# Side-chain swaps in a nanobody against a Roadblock/LC7 protein

The starting design was a 116-residue nanobody (VHH) modeled against a bacterial Roadblock/LC7 domain-containing protein. Every structure and outcome here was computed, and no binding was measured.

Target sequence: MRRTDLPEFVGALEAPVERFAREAGLRLVLLINESGQVLAQRGFARALDVMGVASLGAGIQASSQALAVMLGERGFSHLHQGGAASQVFIGPFRTPAENLIVIAVFGEDSSLGLVQVFFGEFTGEVSRLPGWSAVRPTSDARAFERDLNAGLENLFGGASA

Starting nanobody: QVQLQESGGGLVQPGGSLRLSCAASGDVSSILAIGWYRQSPGKQRELVATISSRGTTYHVYSVKGRFTISRENAKNAWYLQMNSLKPEDTGVYYCHAVLRSGGRSWGQGTQVTVSS

The predicted pose of the binder on its target:
């Protein structure tokens, strides 16, 4: 049986990500793993902004998960932050291979209700994709962990543990 | 263009039930999602529930388990079933449509009053 790493499988995720971005009216959507690696994106953003948003979003989600545990919850379903001009939605979800995170940025052209509804459709669509049984998680340890550690060291100057 | 007409509001005692209806006319095939919003006097309009054209729903925490948004099969009508009503649910309830074009449409609102 042929094995597929999650980054190679990401091509099958592009259409669901594009549909989510379009239907929910998103300015930016990032699909990331729990370590902040960007797997797919849609919308308008400079490359440096994307890496920063992904890193901060992964950290925010990790902190949210820790807080949920402290409060006796298994996890929060999402985080939502409103600014004057923009809103941010951070939604963790499971795939058969590993947990992933969506970071969605939207403005007055959308709403939390629309984002929530189309996020639910997005995660359902992703879970029904063919080929998950052949996908190896990014936790396939050696190459991914080495690349991630090197990337974090470059990005944060060794601050991450 | 889409036009929305709410109905079904009224006065009800705490613990009671109401069913709100939203009838749509015009280019209804262009609707991506329908939402119910409510507004109490002196407050901003707030989301209550949303349903997509494919039937996916979302309910805000304060109404989850008590309110249910739904769509009538083969009709251009959407509903908000409101059970276990509380005085805090009092307000004007609005139906809202989001269109594939990015356009939006609001109904005129229907008053819900929950009091002893």
């Amino acid at each position: 049986m042929r094995r597929t790493d999650l980054p190679e499988f990401v091509g099958a995720l592009e259409a669901p990500v594009e549909r989510f971005a379009r239907e929910a009216g998103l300015r930016l959507v990032l699909l990331i793993n729990e370590s902040g690696q960007v797997l797919a994106q849609r919308g308008f953003a400079r490359a440096l902004d994307v890496m920063g948003v992904a890193s901060l979003g992964a950290g925010i989600q990790a902190s949210s998960q820790a807080l949920a545990v402290m409060l006796g919850e298994r996890g929060f379903s999402h985080l939502h932050q409103g600014g004057a001009a923009s809103q941010v939605f951070i939604g963790p979800f499971r795939t058969p291979a590993e947990n992933l995170i969506v970071i969605a940025v939207f403005g007055e052209d959308s709403s939390l209700g629309l984002v929530q509804v189309f996020f639910g459709e997005f995660t359902g669509e992703v879970s029904r994709l063919p080929g998950w049984s052949a996908v190896r998680p990014t936790s396939d340890a050696r190459a991914f962990e080495r690349d991630l550690n090197a990337g974090l060291e470059n990005l944060f100057g060794g601050a991450s543990a | 263009q889409v036009q929305l007409q709410e109905s079904g509001g009224g006065l009800v005692q705490p613990g009671g039930s109401l069913r709100l209806s939203c009838a749509a006319s015009g280019d209804v095939s262009s609707i991506l999602a329908i939402g119910w919003y409510r507004q109490s006097p002196g407050k901003q309009r707030e989301l209550v529930a949303t349903i997509s054209s494919r039937g996916t729903t979302y309910h805000v925490y304060s109404v989850k388990g008590r309110f249910t948004i739904s769509r009538e099969n083969a009709k251009n009508a959407w509903y908000l079933q409101m059970n276990s009503l509380k005085p805090e649910d009092t307000g004007v309830y609005y139906c809202h449509a989001v269109l594939r074009s990015g356009g939006r449409s609001w109904g005129q609102g229907t008053q819900v009053t929950v009091s002893s």

Residues are numbered sequentially along each chain, without an antibody numbering scheme.

The nanobody sat against the target helix running through G113, L114, Q116, V117, F118 and E121. CDR2 supplied most of the contacts. Its T50 lay against target G113 and V117, and Y58 against G113 and Q116. S52 rested on V117 and F118, T56 on V117 and E121, and both hydrogen-bonded to E121. R54 formed salt bridges with E121 and with E23, on another target helix.

In CDR1, L32 touched target E23. In CDR3, V98 met target L114, while R104 lay along the loop residue D109 and hydrogen-bonded to its backbone.

Each design was made from the best one so far, called the template, and compared with it. Swaps always refer to nanobody residues.

## Design 1: S52Y

Think of S52Y as a large downgrade to predicted binding. The serine had fitted against target V117 and F118 while hydrogen-bonding to E121. With tyrosine there, the nanobody could not be placed reliably. Tyrosine keeps a hydroxyl but holds it at the far end of a ring, so it probably could neither fit the space nor reproduce the bond.

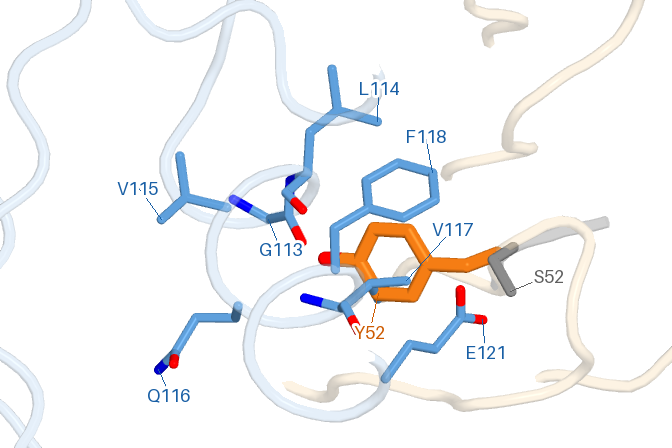
S52Y laid onto the template's pose near target V117, F118 and E121, with the old side chain gray, the new one orange and target residues blue. These views use one predicted model apiece and draw its polar contacts as dashes; only those that persist from model to model count as bonds in the text.

## Design 2: Y58L/R104Y

Predicted binding after Y58L/R104Y was sharply reduced. The swaps removed the ring lying on target G113 and Q116 and the arginine bonded to the D109 backbone, and no dependable pose emerged. Leucine may cover a helix surface less well than a flat ring, but the two effects could not be separated.

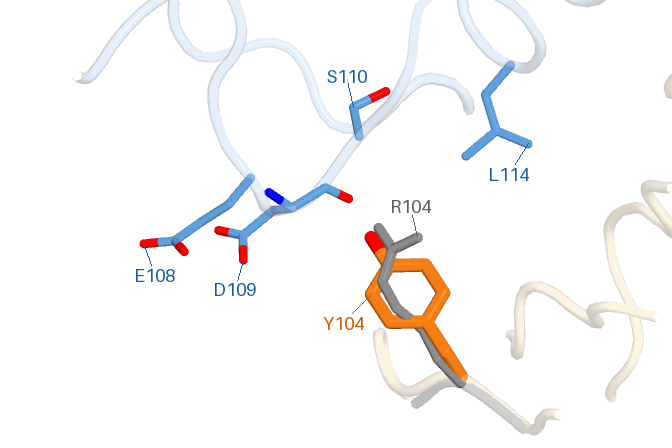
R104Y laid onto the template's pose beside target E108, D109, S110 and L114.

## Design 3: S52K/R104S

The modeling suggested that S52K/R104S greatly loosened binding relative to the template. Its position on the target was uncertain. Lysine might seem a natural partner for target E121, but it is much longer than the serine that nestled against V117 and F118. Serine at 104 may also have been too short to reach D109, and either swap could have been responsible.

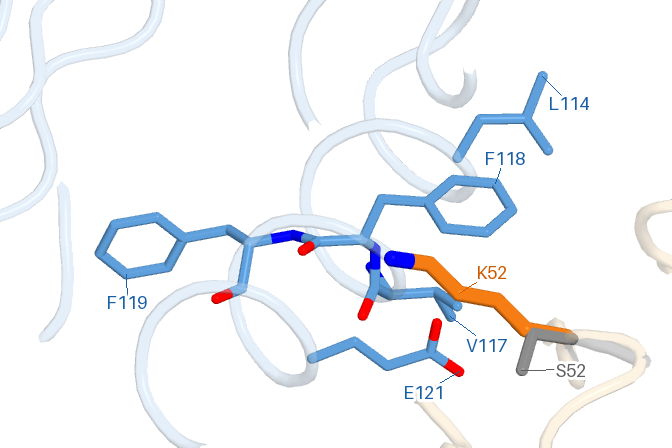
S52K laid onto the template's pose near target V117, F118 and E121.

## Design 4: G102R

G102R came out as an upgrade to predicted binding. The glycine in CDR3 had made no consistent contact, whereas the arginine hydrogen-bonded to the backbones of target E23 and D109. Its long side chain ends in several hydrogen-bond donors, well suited to exposed carbonyls, and it probably helped by tying CDR3 to separate stretches of the target. This design became the template.

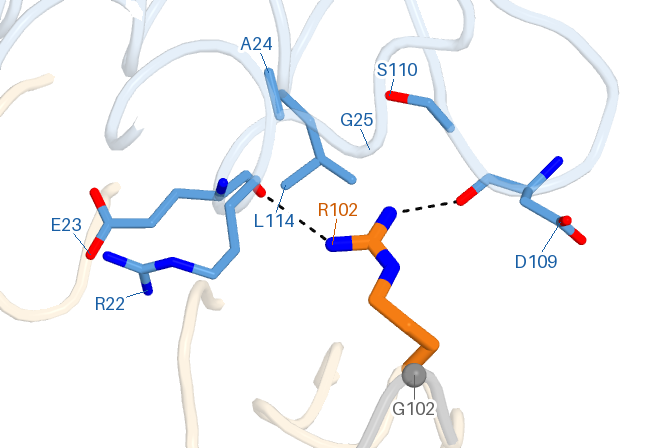
G102R beside target R22, E23 and D109.

## Design 5: R54N

Computed binding after R54N fell steeply. In this template's model, R54 leaned on target E121 and also lay near the like-charged R19. Asparagine removed that possible repulsion, stayed against E121 and hydrogen-bonded to it, so the contacts alone did not explain the drop. One possibility is that a positive charge near the acidic E23 and E121 was worth more than relief from R19.

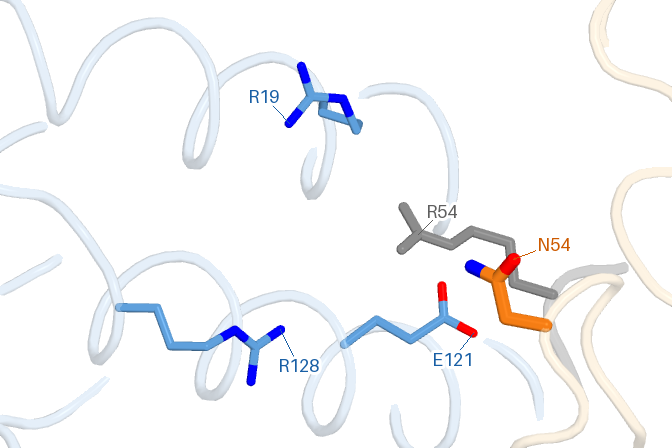
R54N with target R19, E121 and R128.

## Design 6: L32F

The modeled complex indicated that L32F weakened binding considerably. In the template, L32 touched both E23 and F118 of the target, but phenylalanine kept only E23. Elsewhere, S52 lost contact with V117, and R102 lost its backbone bonds to E23 and D109. The larger, stiffer ring may have nudged the nanobody out of register.

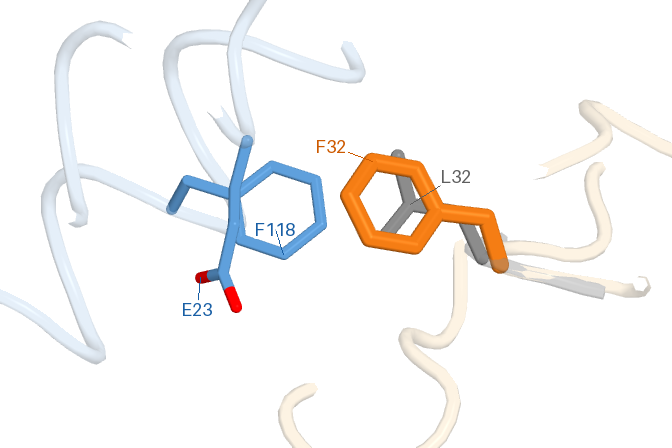
L32F next to target E23 and F118.

## Design 7: S52V

S52V amounted to a major downgrade in predicted binding, and the model found no trustworthy arrangement for the pair. Valine could in principle suit the hydrophobic V117 and F118 of the target, but it is branched and cannot hydrogen-bond to E121. Together with the tyrosine and lysine designs, this suggested that position 52 needed both small size and a hydroxyl close to the backbone.

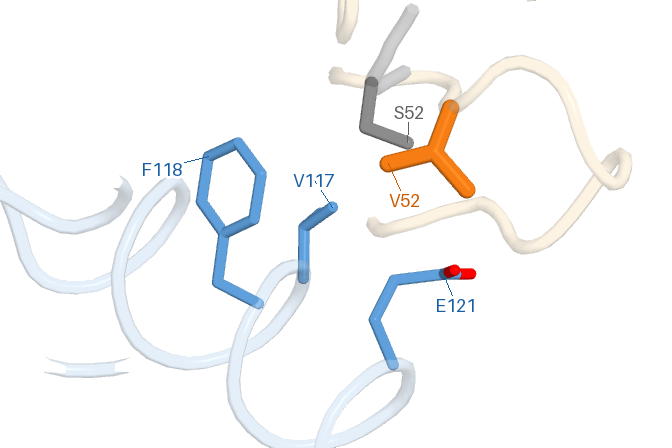
S52V near target V117, F118 and E121.

## Design 8: T50V/T56H

Expected binding after T50V/T56H was much reduced. V50 kept the contacts with target G113 and V117 and added L114. H56 stayed on V117 and E121 and reached G120, but lacked the threonine's hydrogen bond to E121.

Nanobody A33 and L47 picked up contacts with target F118 and G113, respectively, while S52 shifted from F118 toward E121 and R102 lost its backbone bonds. The added packing apparently did not make up for the missing hydrogen bonds, though neither swap could be blamed alone.

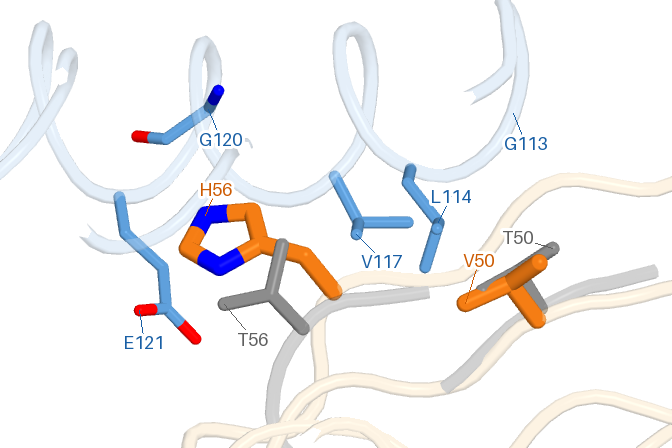
T50V/T56H along target G113, L114, V117, G120 and E121.

## Design 9: T56W

According to the model, T56W loosened binding. Like histidine, tryptophan covered target V117, G120 and E121 without the threonine's hydrogen bond. Again A33 met F118, S52 moved from F118 toward E121, and R102 let go of E23 and D109, although the backbone of R54 gained a bond to E121. Seeing this pattern with a single swap suggested that bulk at 56 shifted the interface, with costs as far away as CDR3.

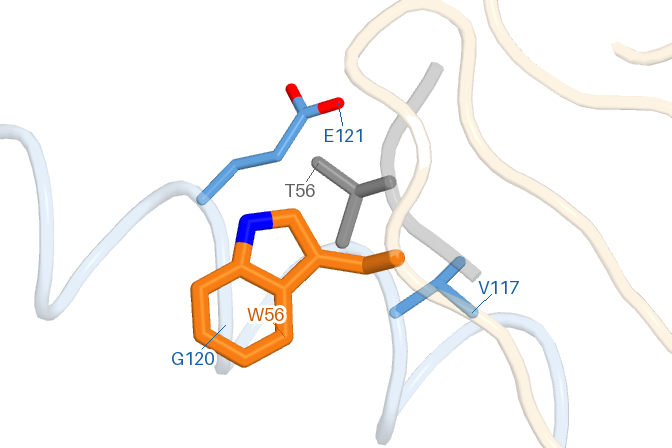
T56W over target V117, G120 and E121.

## Design 10: A33V/T57S

Think of A33V/T57S as a substantial downgrade to modeled binding. A33 had only grazed target L114, and valine settled against both L114 and F118. Position 57 stayed at the fringe of V117 with either side chain. Y58 gained a hydrogen bond to Q116, but T50 lost V117 and R102 lost its bond to D109. Valine may have propped the surfaces apart, though a contribution from T57S could not be excluded.

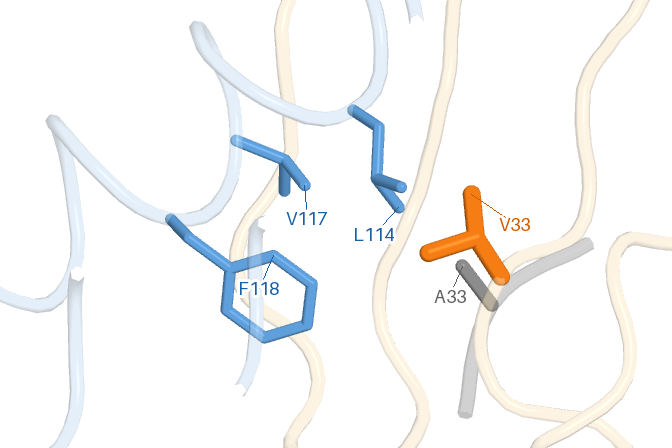
A33V facing target L114, V117 and F118.

## Design 11: Y58W/G103E

Predicted binding after Y58W/G103E improved. Tryptophan lay on target G113 and Q116, as tyrosine had. Position 103 made no lasting contact as either glycine or glutamate, and S52 lost its touch on V117.

These contacts did not account for the gain. A broader ring could suit the flat patch that glycine leaves on a helix, or glutamate could have restrained CDR3, but neither swap was tested alone. Both were carried into the new template.

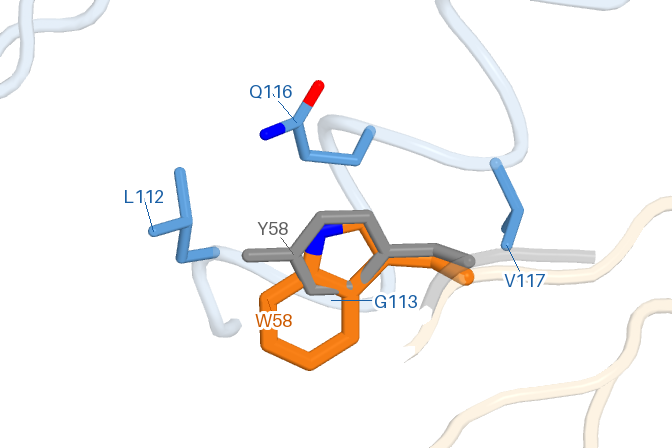
Y58W against target L112, G113, Q116 and V117.

## Design 12: R104Q

The modeled complex suggested that R104Q tightened binding. Glutamine kept the hydrogen bond to the backbone of target D109 while giving up the arginine's close packing against that residue. Nanobody T50 also gained contact with L114. The position evidently did not require a positive charge, and a shorter, neutral donor may have let the nanobody sit more comfortably. This design became the template.

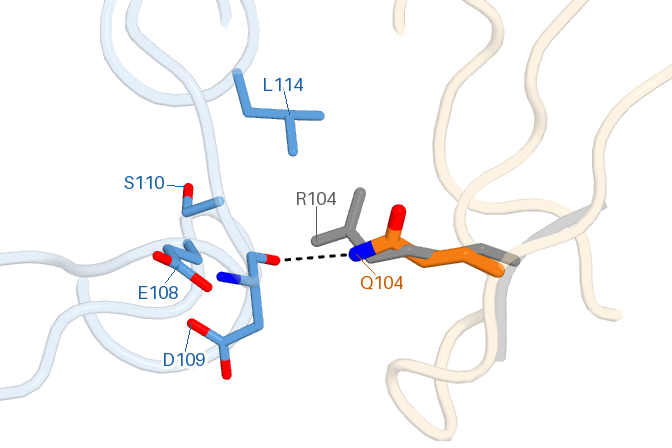
R104Q beside target E108, D109, S110 and L114.

## Design 13: R54W/W58F

R54W/W58F was a severe downgrade to computed binding, leaving no credible pose. In the template, R54 formed salt bridges with target E23 and E121, and W58 spread across L112, G113 and Q116. The swaps removed that charge and shrank that ring at once, so their shares of the loss were unknown.

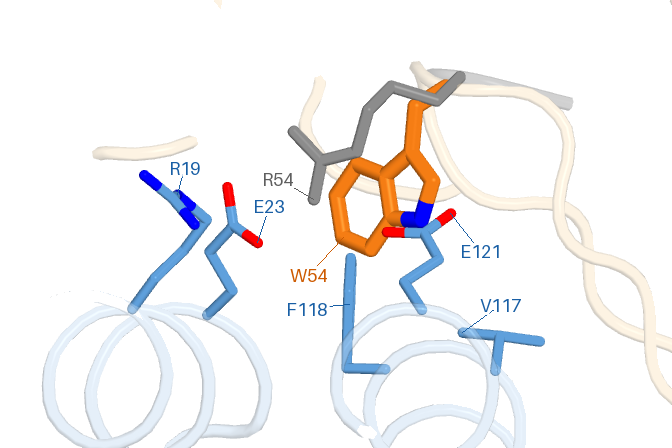
R54W laid onto the template's pose among target R19, E23, F118 and E121.

## Design 14: R54Y

Binding after R54Y was predicted to be weaker. Tyrosine hydrogen-bonded to target R19 and E23 and lay against E23, F118 and E121. However, the arginine's salt bridges were gone, and neighboring S52 lost its hydrogen bond to E121. A neutral ring could fill the site, but it seemed an incomplete substitute for a positive charge between glutamates.

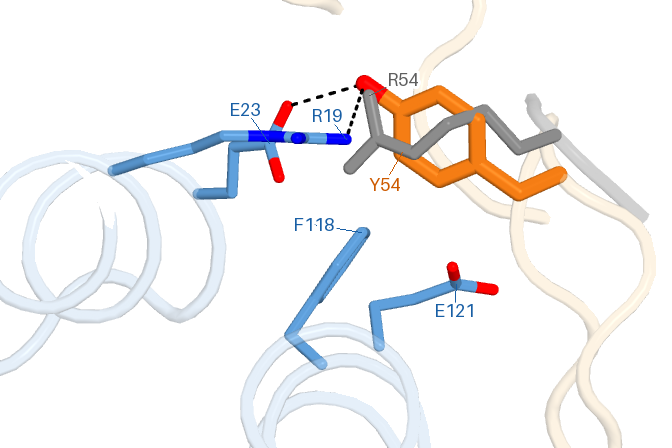
R54Y among target R19, E23, F118 and E121.

## Design 15: L32Y/T56K

The modeling pointed to far looser binding with L32Y/T56K, and the docking was too uncertain to read new contacts. L32 had rested on target E23 and F118, while T56 had touched V117 and bonded to E121. Both replacements were larger, echoing the earlier losses with bigger side chains at these positions. The lysine's potential attraction to E121 did not rescue the pair.

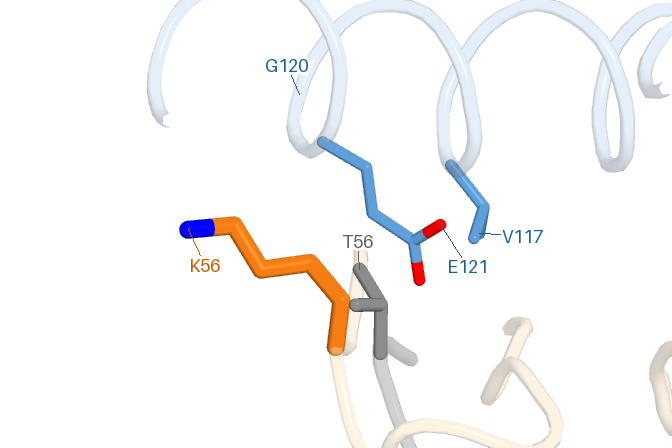
T56K near target V117, G120 and E121.

## Design 16: R54N

On this template, R54N was again a large downgrade to predicted binding. Asparagine hydrogen-bonded to target E121, but the arginine's salt bridges to E23 and E121 and its packing against E121 disappeared. The repeat supported the inference that length and charge both mattered here.

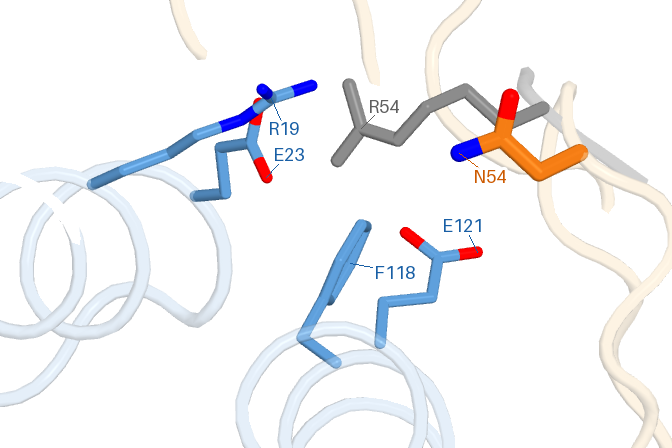
R54N with target R19, E23, F118 and E121.

## The final design: Y58W/G102R/G103E/R104Q

Design 12 was the best overall. Its predicted binding was far better than that of the starting design, and its interface was modeled with confidence.

Final nanobody: QVQLQESGGGLVQPGGSLRLSCAASGDVSSILAIGWYRQSPGKQRELVATISSRGTTWHVYSVKGRFTISRENAKNAWYLQMNSLKPEDTGVYYCHAVLRSREQSWGQGTQVTVSS

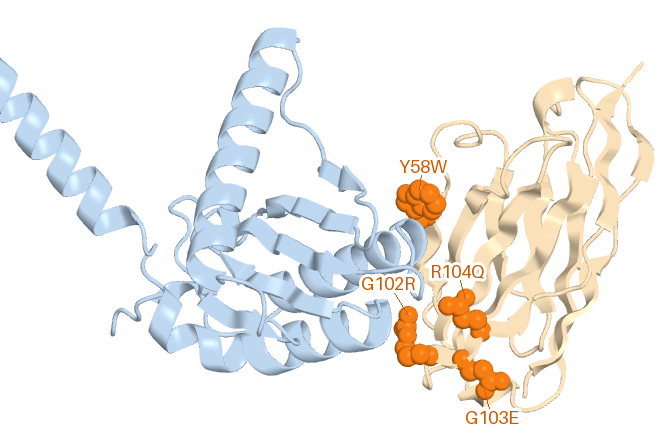
The whole final complex, with the target pale blue, the nanobody pale orange and the Y58W/G102R/G103E/R104Q side chains as orange spheres.

## What this target wants

The predictions favored a close fit along the target helix from L112 to E121. Around E121, they favored short hydroxyl side chains at nanobody positions 52 and 56, with arginine at 54 bridging to E23. Modest side chains covered the hydrophobic surface, with L32 and A33 on F118, T50 on G113, L114 and V117, and V98 on L114. Tryptophan at 58 lay across L112, G113 and Q116, although its benefit was seen only together with G103E.

In CDR3, the models favored hydrogen-bond donors able to reach the target backbone. R102 bonded to R22, E23 and D109 in the final complex, and neutral Q104 also held D109.

The changes to avoid, by these predictions, were larger side chains at 32, 52 or 56 and loss of the charge at 54. Enlarging 33 or shrinking the ring at 58 also looked unfavorable, but only in paired swaps. Extra packing was a poor guide on its own, since it repeatedly accompanied weaker predicted binding when bonds to E121 or those made by R102 were lost.